The target is an ATP-binding protein from an unclassified Chloroflexota bacterium, possibly a single domain of it. The site is mostly helical, with exposed hydrophobic side chains bordered by polar and charged ones.

Target sequence: MRASRSSGPSAHPGHAGHAGHGGPPAPVVGTYITEVKLPAIVDYILAAKRAAGALGLVVGFSLQEIDELNIAVTQACENAIAAANEQWGRGNGQLKLLFKTQPRRLEVEVRSVPPRAVEMQQAVRPARRAEAVDYESVGVNMIRLFVDELRYHRDQQTGIMRMRMVKYLIE

Starting 78-residue minibinder: MSLEEAFEILEVILKAFGNNIDESIREQILRVYKIKGFTLEYDPEKNEWILSKGRKAYVYDINTGKSRKAPSPSSLEQ

Computed backbone of the complex, before any changes:
């Protein structure tokens, strides 16, 4: 059954705002959730960026705003990978991205995810090390340039990192 | 985002590095601020960062860790 919106524009499969048609694209009319799970490995950040960019287009962000979103998502993923590597060893954790698309609003939450429960017993011993440079804070603050809301949390006991970013479509 | 908000973020970033900013990190900072639409300059002779937009500028002095307002370098031209 085709999604039948109030049918002012006769939107059809693959249709309305499609190039060459006269109708505008259908707007986002509710909250939709997309989840992506990836290895906590830098090579997989590209998949996260592609998902963020595509969902940004669904919300209606400009190319500049999508570029900004991609920078923010890349940095958030890098922070989550660093947290996962620190806590559970290189390559053992995962990334989970949760996207909420809403009218004129995109929310992205990035989390580091521990290895499976059996492996977690040996990996869940948080160890934060002091460094000369606080790269975690640097990354968080760079993201603030590109998003409208940012909330960051690192659980001291589990080492799980969560970062929630919101970008509003202004026009 | 206002120049003041962008400068507050820059201060936090630069304080986290202290005197440990290498060229690669410096280039990254310059690039992200340019993408956001600010003019950001690093003066290696004075060891200062200058963030500007329009007629206003803010300066962060790495040696002292102190900030100041300044006229934009471009606003001094006719």
């Amino acid at each position: 059954m085709r999604a039948s919106r109030s049918s002012g524009p006769s939107a059809h499969p693959g249709h309305a705002g499609h190039a060459g048609h006269g109708g505008p694209p259908a707007p986002v009319v509710g909250t939709y959730i997309t989840e992506v799970k990836l290895p906590a490995i830098v090579d997989y950040i590209l998949a996260a960026k592609r998902a963020a960019g595509a969902l940004g287009l669904v919300v209606g962000f400009s190319l500049q705003e999508i570029d900004e979103l991609n920078i923010a998502v890349t940095q958030a993923c890098e922070n989550a990978i660093a947290a996962a590597n620190e806590q559970w060893g290189r390559g053992n954790g995962q990334l989970k991205l949760l996207f909420k698309t809403q009218p004129r609003r995109l929310e992205v939450e990035v989390r580091s995810v521990p290895p499976r429960a059996v492996e977690m017993q040996q990996a869940v011993r948080p160890a934060r090390r002091a460094e000369a440079v606080d790269y975690e804070s640097v990354g968080v603050n760079m993201i603030r340039l590109f998003v409208d809301e940012l909330r960051y949390h690192r659980d001291q006991q589990t080492g799980i990192m969560r970062m929630r970013m919101v970008k509003y479509l202004i026009e | 985002m206002s120049l003041e908000e962008a400068f507050e973020i820059l201060e936090v970033i630069l304080k986290a590095f202290g005197n440990n900013i290498d060229e690669s990190i410096r280039e990254q900072i310059l690039r992200v601020y340019k993408i956001k639409g600010f003019t950001l300059e690093y003066d290696p002779e004075k060891n200062e960062w200058i963030l500007s937009k329009g007629r206003k500028a803010y300066v962060y002095d790495i040696n002292t860790g102190k900030s100041r307002k300044a006229p934009s370098p471009s606003s001094l031209e006719q």

The binder's first helix lies along the target from Val133 to Leu145. Its second covers target Met142, Leu145, Phe146 and Ile71 and reaches Gln64 and Glu68. Each trial mutates the incumbent, the best binder so far. All structures and binding effects here are computed, not measured.

## Trial 1

With isoleucine 9 to glutamate, glutamine 28 to aspartate and valine 32 to isoleucine, predicted binding is severely impaired. The binder adopts a different pose: position 9 leaves target Asn141, Arg144 and Leu145, and position 32 moves off Leu145 and Phe146. Burying new carboxylates is probably costly, though no mutation is isolated.

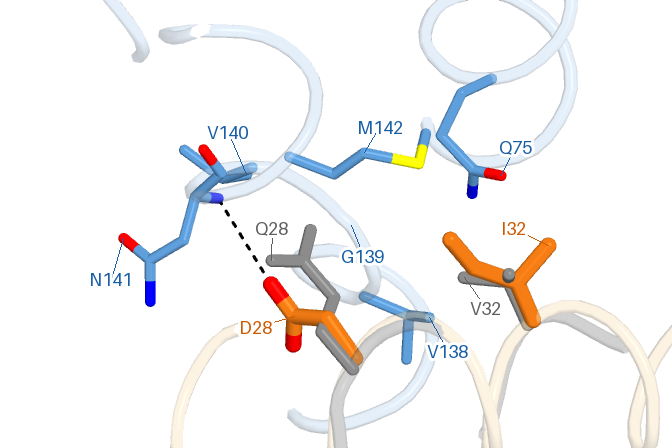
Glutamine 28 to aspartate and valine 32 to isoleucine, old side chains (gray) overlaid on new (orange), near target Gln75, Val138 and Met142 (blue). The close-ups each come from a single predicted structure, whose polar contacts are dashed; the text follows the consensus of the predictions, so the two can differ.

## Trial 2

Isoleucine 9 to asparagine registers a large drop in predicted affinity. Ile9 rests against target Asn141, Arg144 and Leu145, whereas the variant cannot be placed reliably. This first-helix position appears to need a hydrophobic side chain.

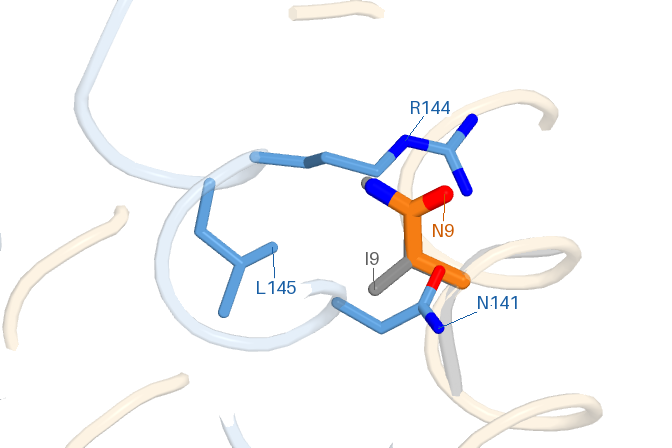
Isoleucine 9 to asparagine, overlaid on the incumbent's pose, beside target Asn141, Arg144 and Leu145.

## Trial 3

With valine 12 to glutamate, isoleucine 13 to leucine and phenylalanine 17 to methionine, modelled engagement wanes. Glu12 trades packing on target Asn141 for a salt bridge to Arg144, and Leu13 adds Val138, but Met17 gives up Val133 and Tyr135. The lost packing may outweigh the gains.

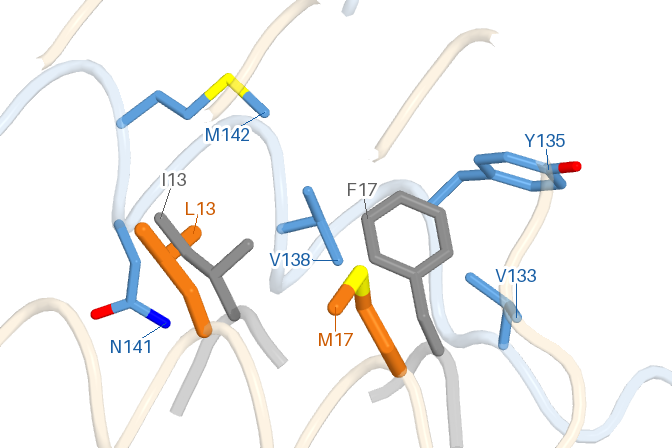
Isoleucine 13 to leucine and phenylalanine 17 to methionine, near target Val133, Tyr135 and Val138.

## Trial 4

The isoleucine 35 to leucine variant comes out behind the incumbent in predicted affinity. Ile35, on the second helix, contacts target Ile71 and Phe146 and hydrogen-bonds through its backbone to Gln64. Leucine merely grazes Glu68, suggesting that a β-branched shape fits better.

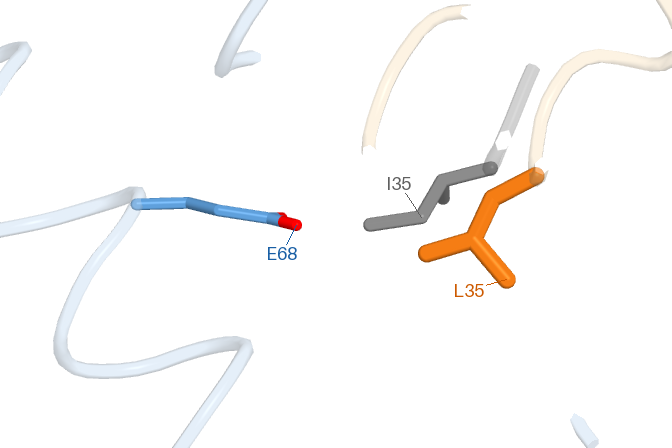
Isoleucine 35 to leucine, overlaid in the variant's pose, beside target Glu68.

## Trial 5

Following isoleucine 29 to glutamate, isoleucine 35 to valine and lysine 36 to arginine, predicted binding is greatly impaired. No dependable pose remains to explain why. Glu29 would bring charge near target Met142, and arginine may not reproduce Lys36's bonds to target Glu68 and the Leu145 backbone.

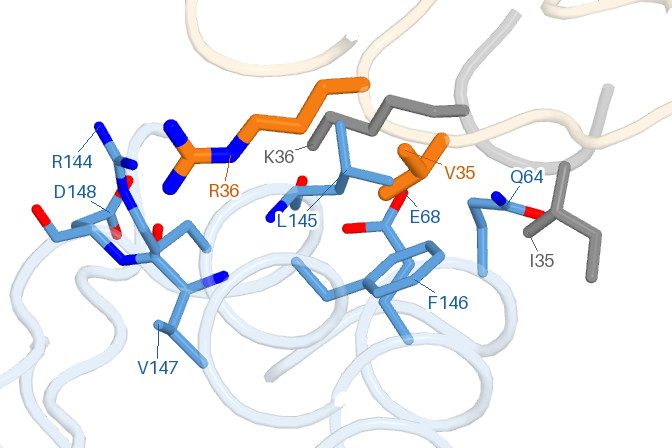
Lysine 36 to arginine and isoleucine 35 to valine, overlaid near target Gln64, Glu68 and Phe146.

## Trial 6

Valine 32 to leucine raises predicted affinity and is carried forward. This second-helix residue keeps target Phe146 and exchanges Leu145 for Met142, although binder Ile35 loses Phe146. The longer side chain plausibly spans the hydrophobic patch better.

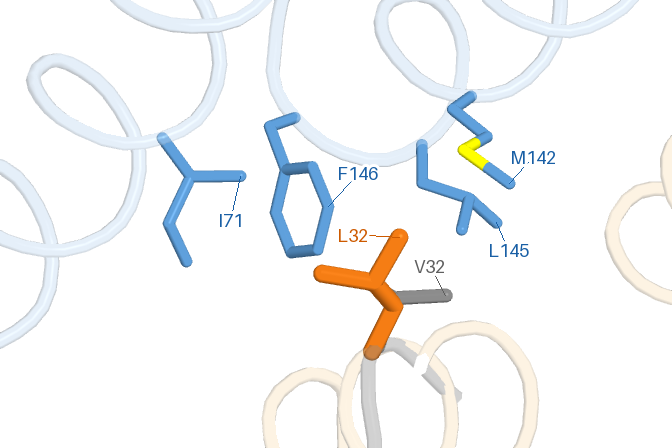
Valine 32 to leucine, beside target Met142, Leu145 and Phe146.

## Trial 7

With glutamate 8 to aspartate, isoleucine 13 to glutamine and leucine 32 to lysine, modelled engagement wanes sharply. No convincing complex emerges. Glu8 only skims target Arg144, so the likelier cause is making both Ile13 and Leu32 polar where they cover target Met142.

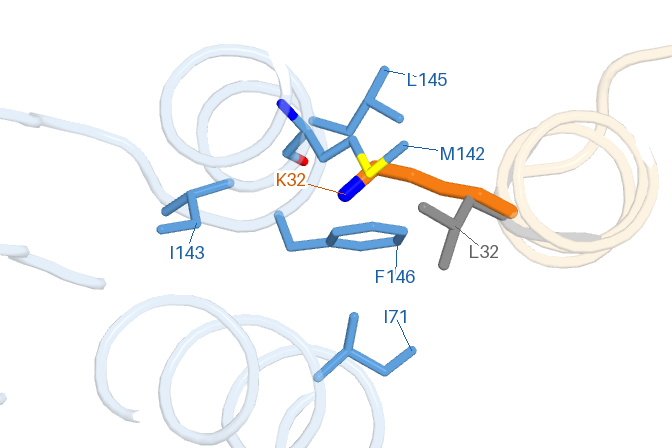
Leucine 32 to lysine, overlaid near target Met142 and Phe146.

## Trial 8

The leucine 32 to tryptophan variant comes out about even in predicted affinity, so leucine stays. The indole retains target Met142 and Phe146; binder Ile35 regains Phe146 while Gln28 loses Met142. There seems to be room for bulk, but little reward.

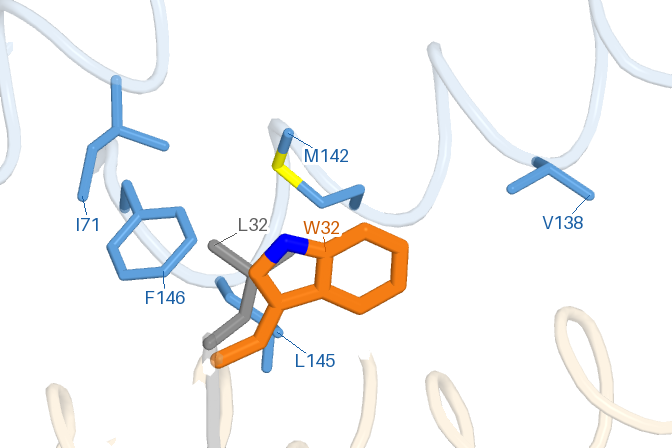
Leucine 32 to tryptophan, beside target Ile71, Met142 and Phe146.

## Trial 9

Following phenylalanine 17 to histidine and leucine 32 to isoleucine, predicted binding is impaired. Ile32 keeps leucine's partners, while His17 exchanges target Val133 and Tyr135 for hydrogen bonds to Asp134 and Ser137. Binder Ile9, Val12 and Ile13 each lose packing, suggesting a less well seated first helix.

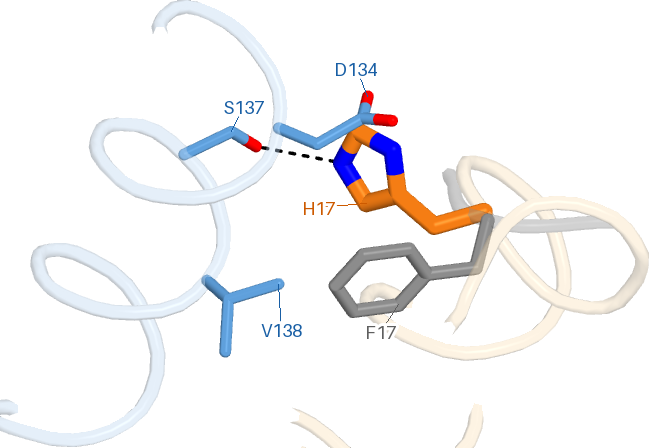
Phenylalanine 17 to histidine, overlaid near target Asp134, Ser137 and Val138.

## Trial 10

Isoleucine 13 to proline, phenylalanine 17 to tyrosine and glutamine 28 to arginine leave predicted affinity roughly flat, and the incumbent stands. Pro13 still touches target Met142, Tyr17 bonds to the Asp134 backbone, and Arg28 makes little contact. Proline usually strains a helix, so gains and losses may cancel.

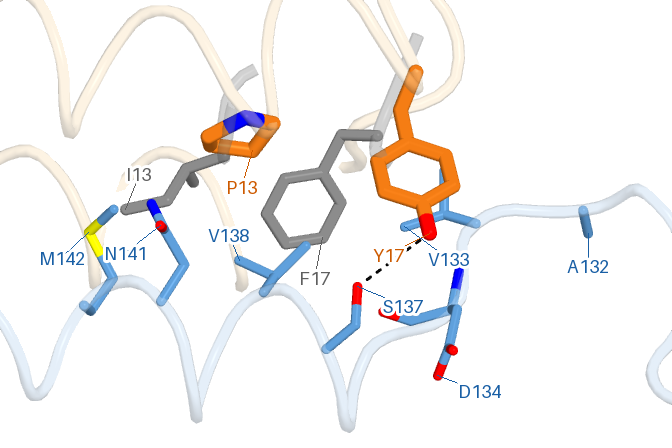
Phenylalanine 17 to tyrosine and isoleucine 13 to proline, near target Asp134, Val138 and Met142.

## Trial 11

With glutamine 28 to leucine and lysine 36 to tyrosine, modelled engagement falls steeply. The binder's placement becomes uncertain. Tyrosine cannot replace Lys36's salt bridge to target Glu68, a plausible cause, though the change beside target Met142 at position 28 may contribute.

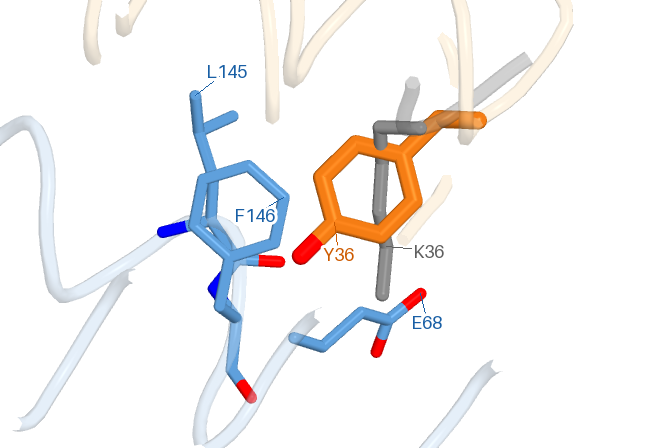
Lysine 36 to tyrosine, overlaid near target Glu68, Leu145 and Phe146.

## Trial 12

The variant with valine 12 to asparagine and isoleucine 50 to lysine comes out ahead in predicted affinity and becomes the incumbent. Asn12 keeps the packing against target Asn141 and adds a hydrogen bond, while binder Ala16 gains a backbone bond to Asp134. Position 50, on a strand, has no stable target contact before or after, so the amide pairing is the likelier, though unisolated, explanation.

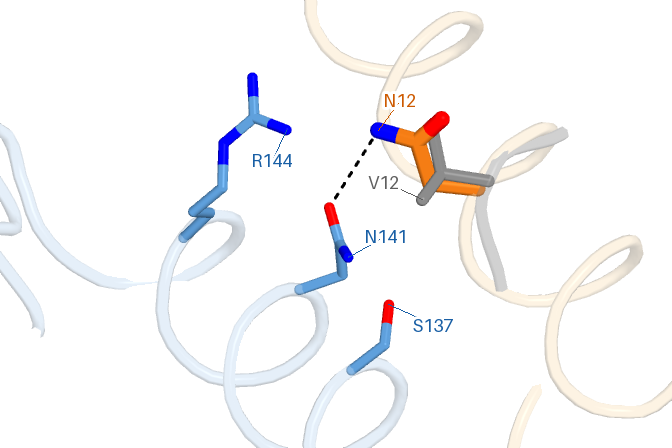
Valine 12 to asparagine, beside target Ser137, Asn141 and Arg144.

## Trial 13

Following methionine 1 to lysine and phenylalanine 17 to tryptophan, predicted binding is impaired. Lys1 gains hydrogen bonds to the target backbone, but Trp17 loses target Val133. The binder shifts, breaking Asn12's bond to target Asn141 and Glu8's salt bridge to Arg144. Perhaps the indole is too large here.

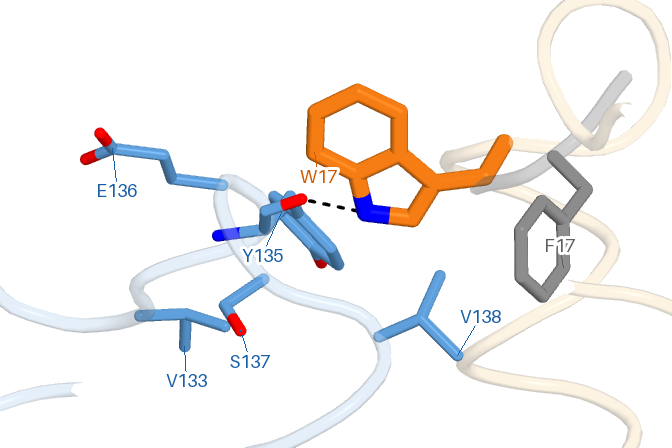
Phenylalanine 17 to tryptophan, near target Val133, Tyr135 and Val138.

## Trial 14

Alanine 16 to isoleucine, phenylalanine 17 to leucine and isoleucine 35 to valine raise predicted affinity, and all are kept. Ile16 replaces a backbone hydrogen bond with packing across target Asp134, Ser137 and Val138. Leu17 keeps Val138 and swaps Val133 for Tyr135, while β-branched Val35 preserves isoleucine's contacts. Broader coverage by the first helix may explain the gain.

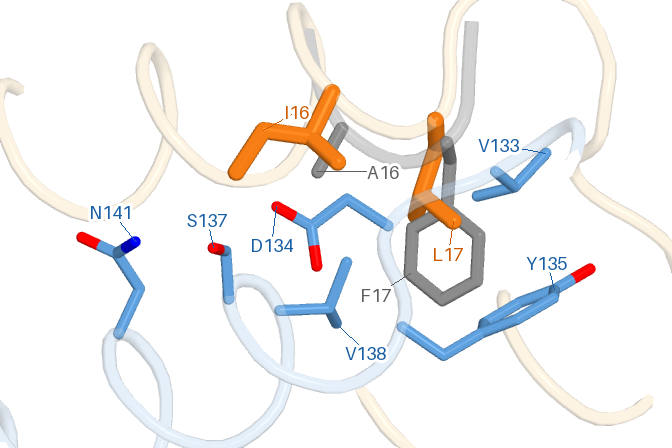
Alanine 16 to isoleucine and phenylalanine 17 to leucine, near target Asp134, Tyr135 and Val138.

## Trial 15

With isoleucine 16 to valine, isoleucine 25 to threonine and leucine 32 to tyrosine, modelled engagement drops heavily. No pose is trustworthy. Val16 offers less surface, and Thr25 adds polarity near target Tyr135. Since position 32 tolerates tryptophan, tyrosine's hydroxyl is more suspect than its size.

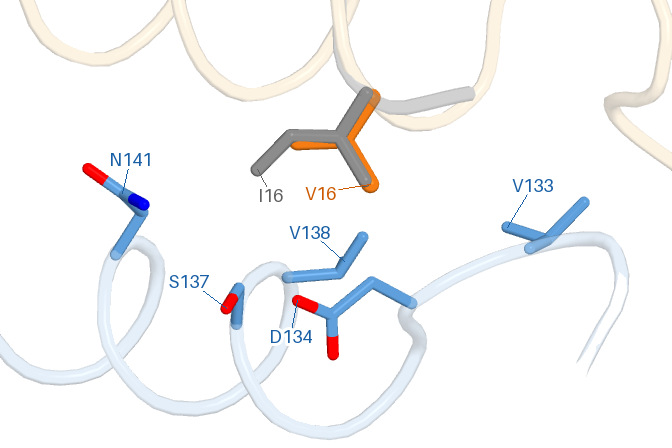
Isoleucine 16 to valine, overlaid near target Asp134, Ser137 and Val138.

## Trial 16

The variant with isoleucine 13 to glutamine and leucine 17 to phenylalanine comes out far behind in predicted affinity. Gln13 bonds to target Asn141, but the binder shifts, Asn12 loses its own bond there, and Phe17 misses target Tyr135. Earlier incumbents carry Phe17, which points toward glutamine as the problem.

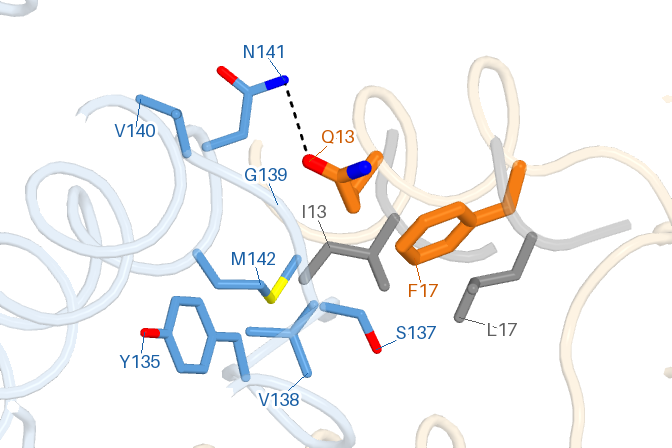
Isoleucine 13 to glutamine and leucine 17 to phenylalanine, near target Val138, Asn141 and Met142.

## Trial 17

Following isoleucine 16 to arginine and leucine 32 to valine, predicted binding is impaired. Arg16 gains a salt bridge to target Asp134 but leaves Val138, and Val32 retreats from Met142 to Leu145, reversing trial 6. As in trial 3, a new ion pair apparently fails to repay lost packing.

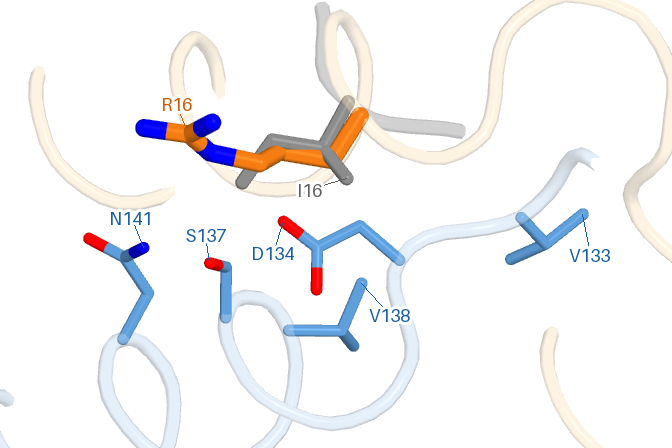
Isoleucine 16 to arginine, beside target Asp134, Ser137 and Val138.

## Trial 18

Asparagine 12 to glycine, leucine 17 to phenylalanine and glutamine 28 to asparagine send predicted affinity far down. With no well-defined complex, the cause is uncertain. Glycine removes the amide bonded to target Asn141 and may loosen the helix, while Asn28 may fall short of target Met142.

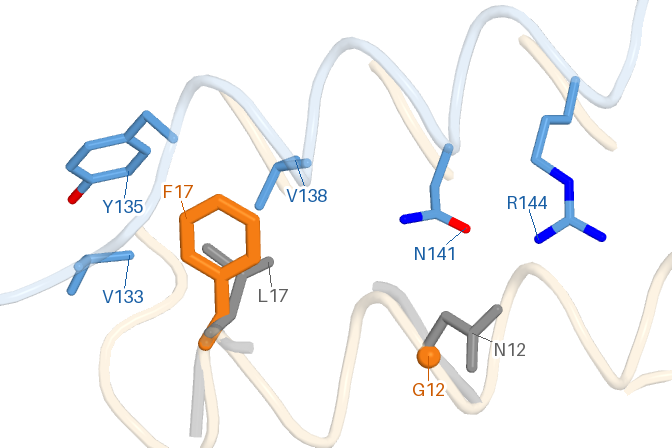
Leucine 17 to phenylalanine and asparagine 12 to glycine, overlaid near target Tyr135, Val138 and Asn141.

## What the target wants

The best design comes from trial 14, with a confidently modelled interface and predicted binding far better than the start. It carries Asn12, Ile16, Leu17, Leu32, Val35 and Lys50.

Final sequence: MSLEEAFEILENILKILGNNIDESIREQILRLYKVKGFTLEYDPEKNEWKLSKGRKAYVYDINTGKSRKAPSPSSLEQ

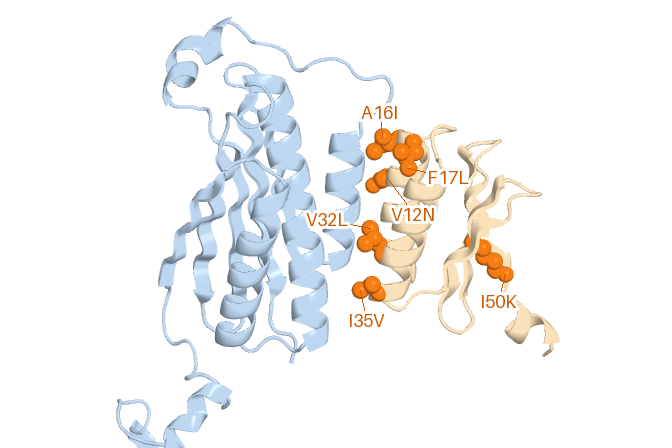
The final complex, target pale blue and binder pale orange, with side chains that differ from the start as orange spheres.

On the binder's first helix, the predictions favor hydrophobic side chains at 9, 13, 16 and 17, covering the target from Asp134 to Leu145, with an amide at 12 to pair with target Asn141. On the second, they favor leucine or tryptophan at 32 over target Met142 and Phe146, a β-branched residue at 35 against Ile71, and lysine at 36 reaching Glu68. Only positions 9, 32 and 35 are tested alone, so the other preferences are less certain.

The predictions argue against polar residues at 9, 13 and 32, against replacing Lys36, and against sacrificing hydrophobic packing for a salt bridge or hydrogen bond at the rim.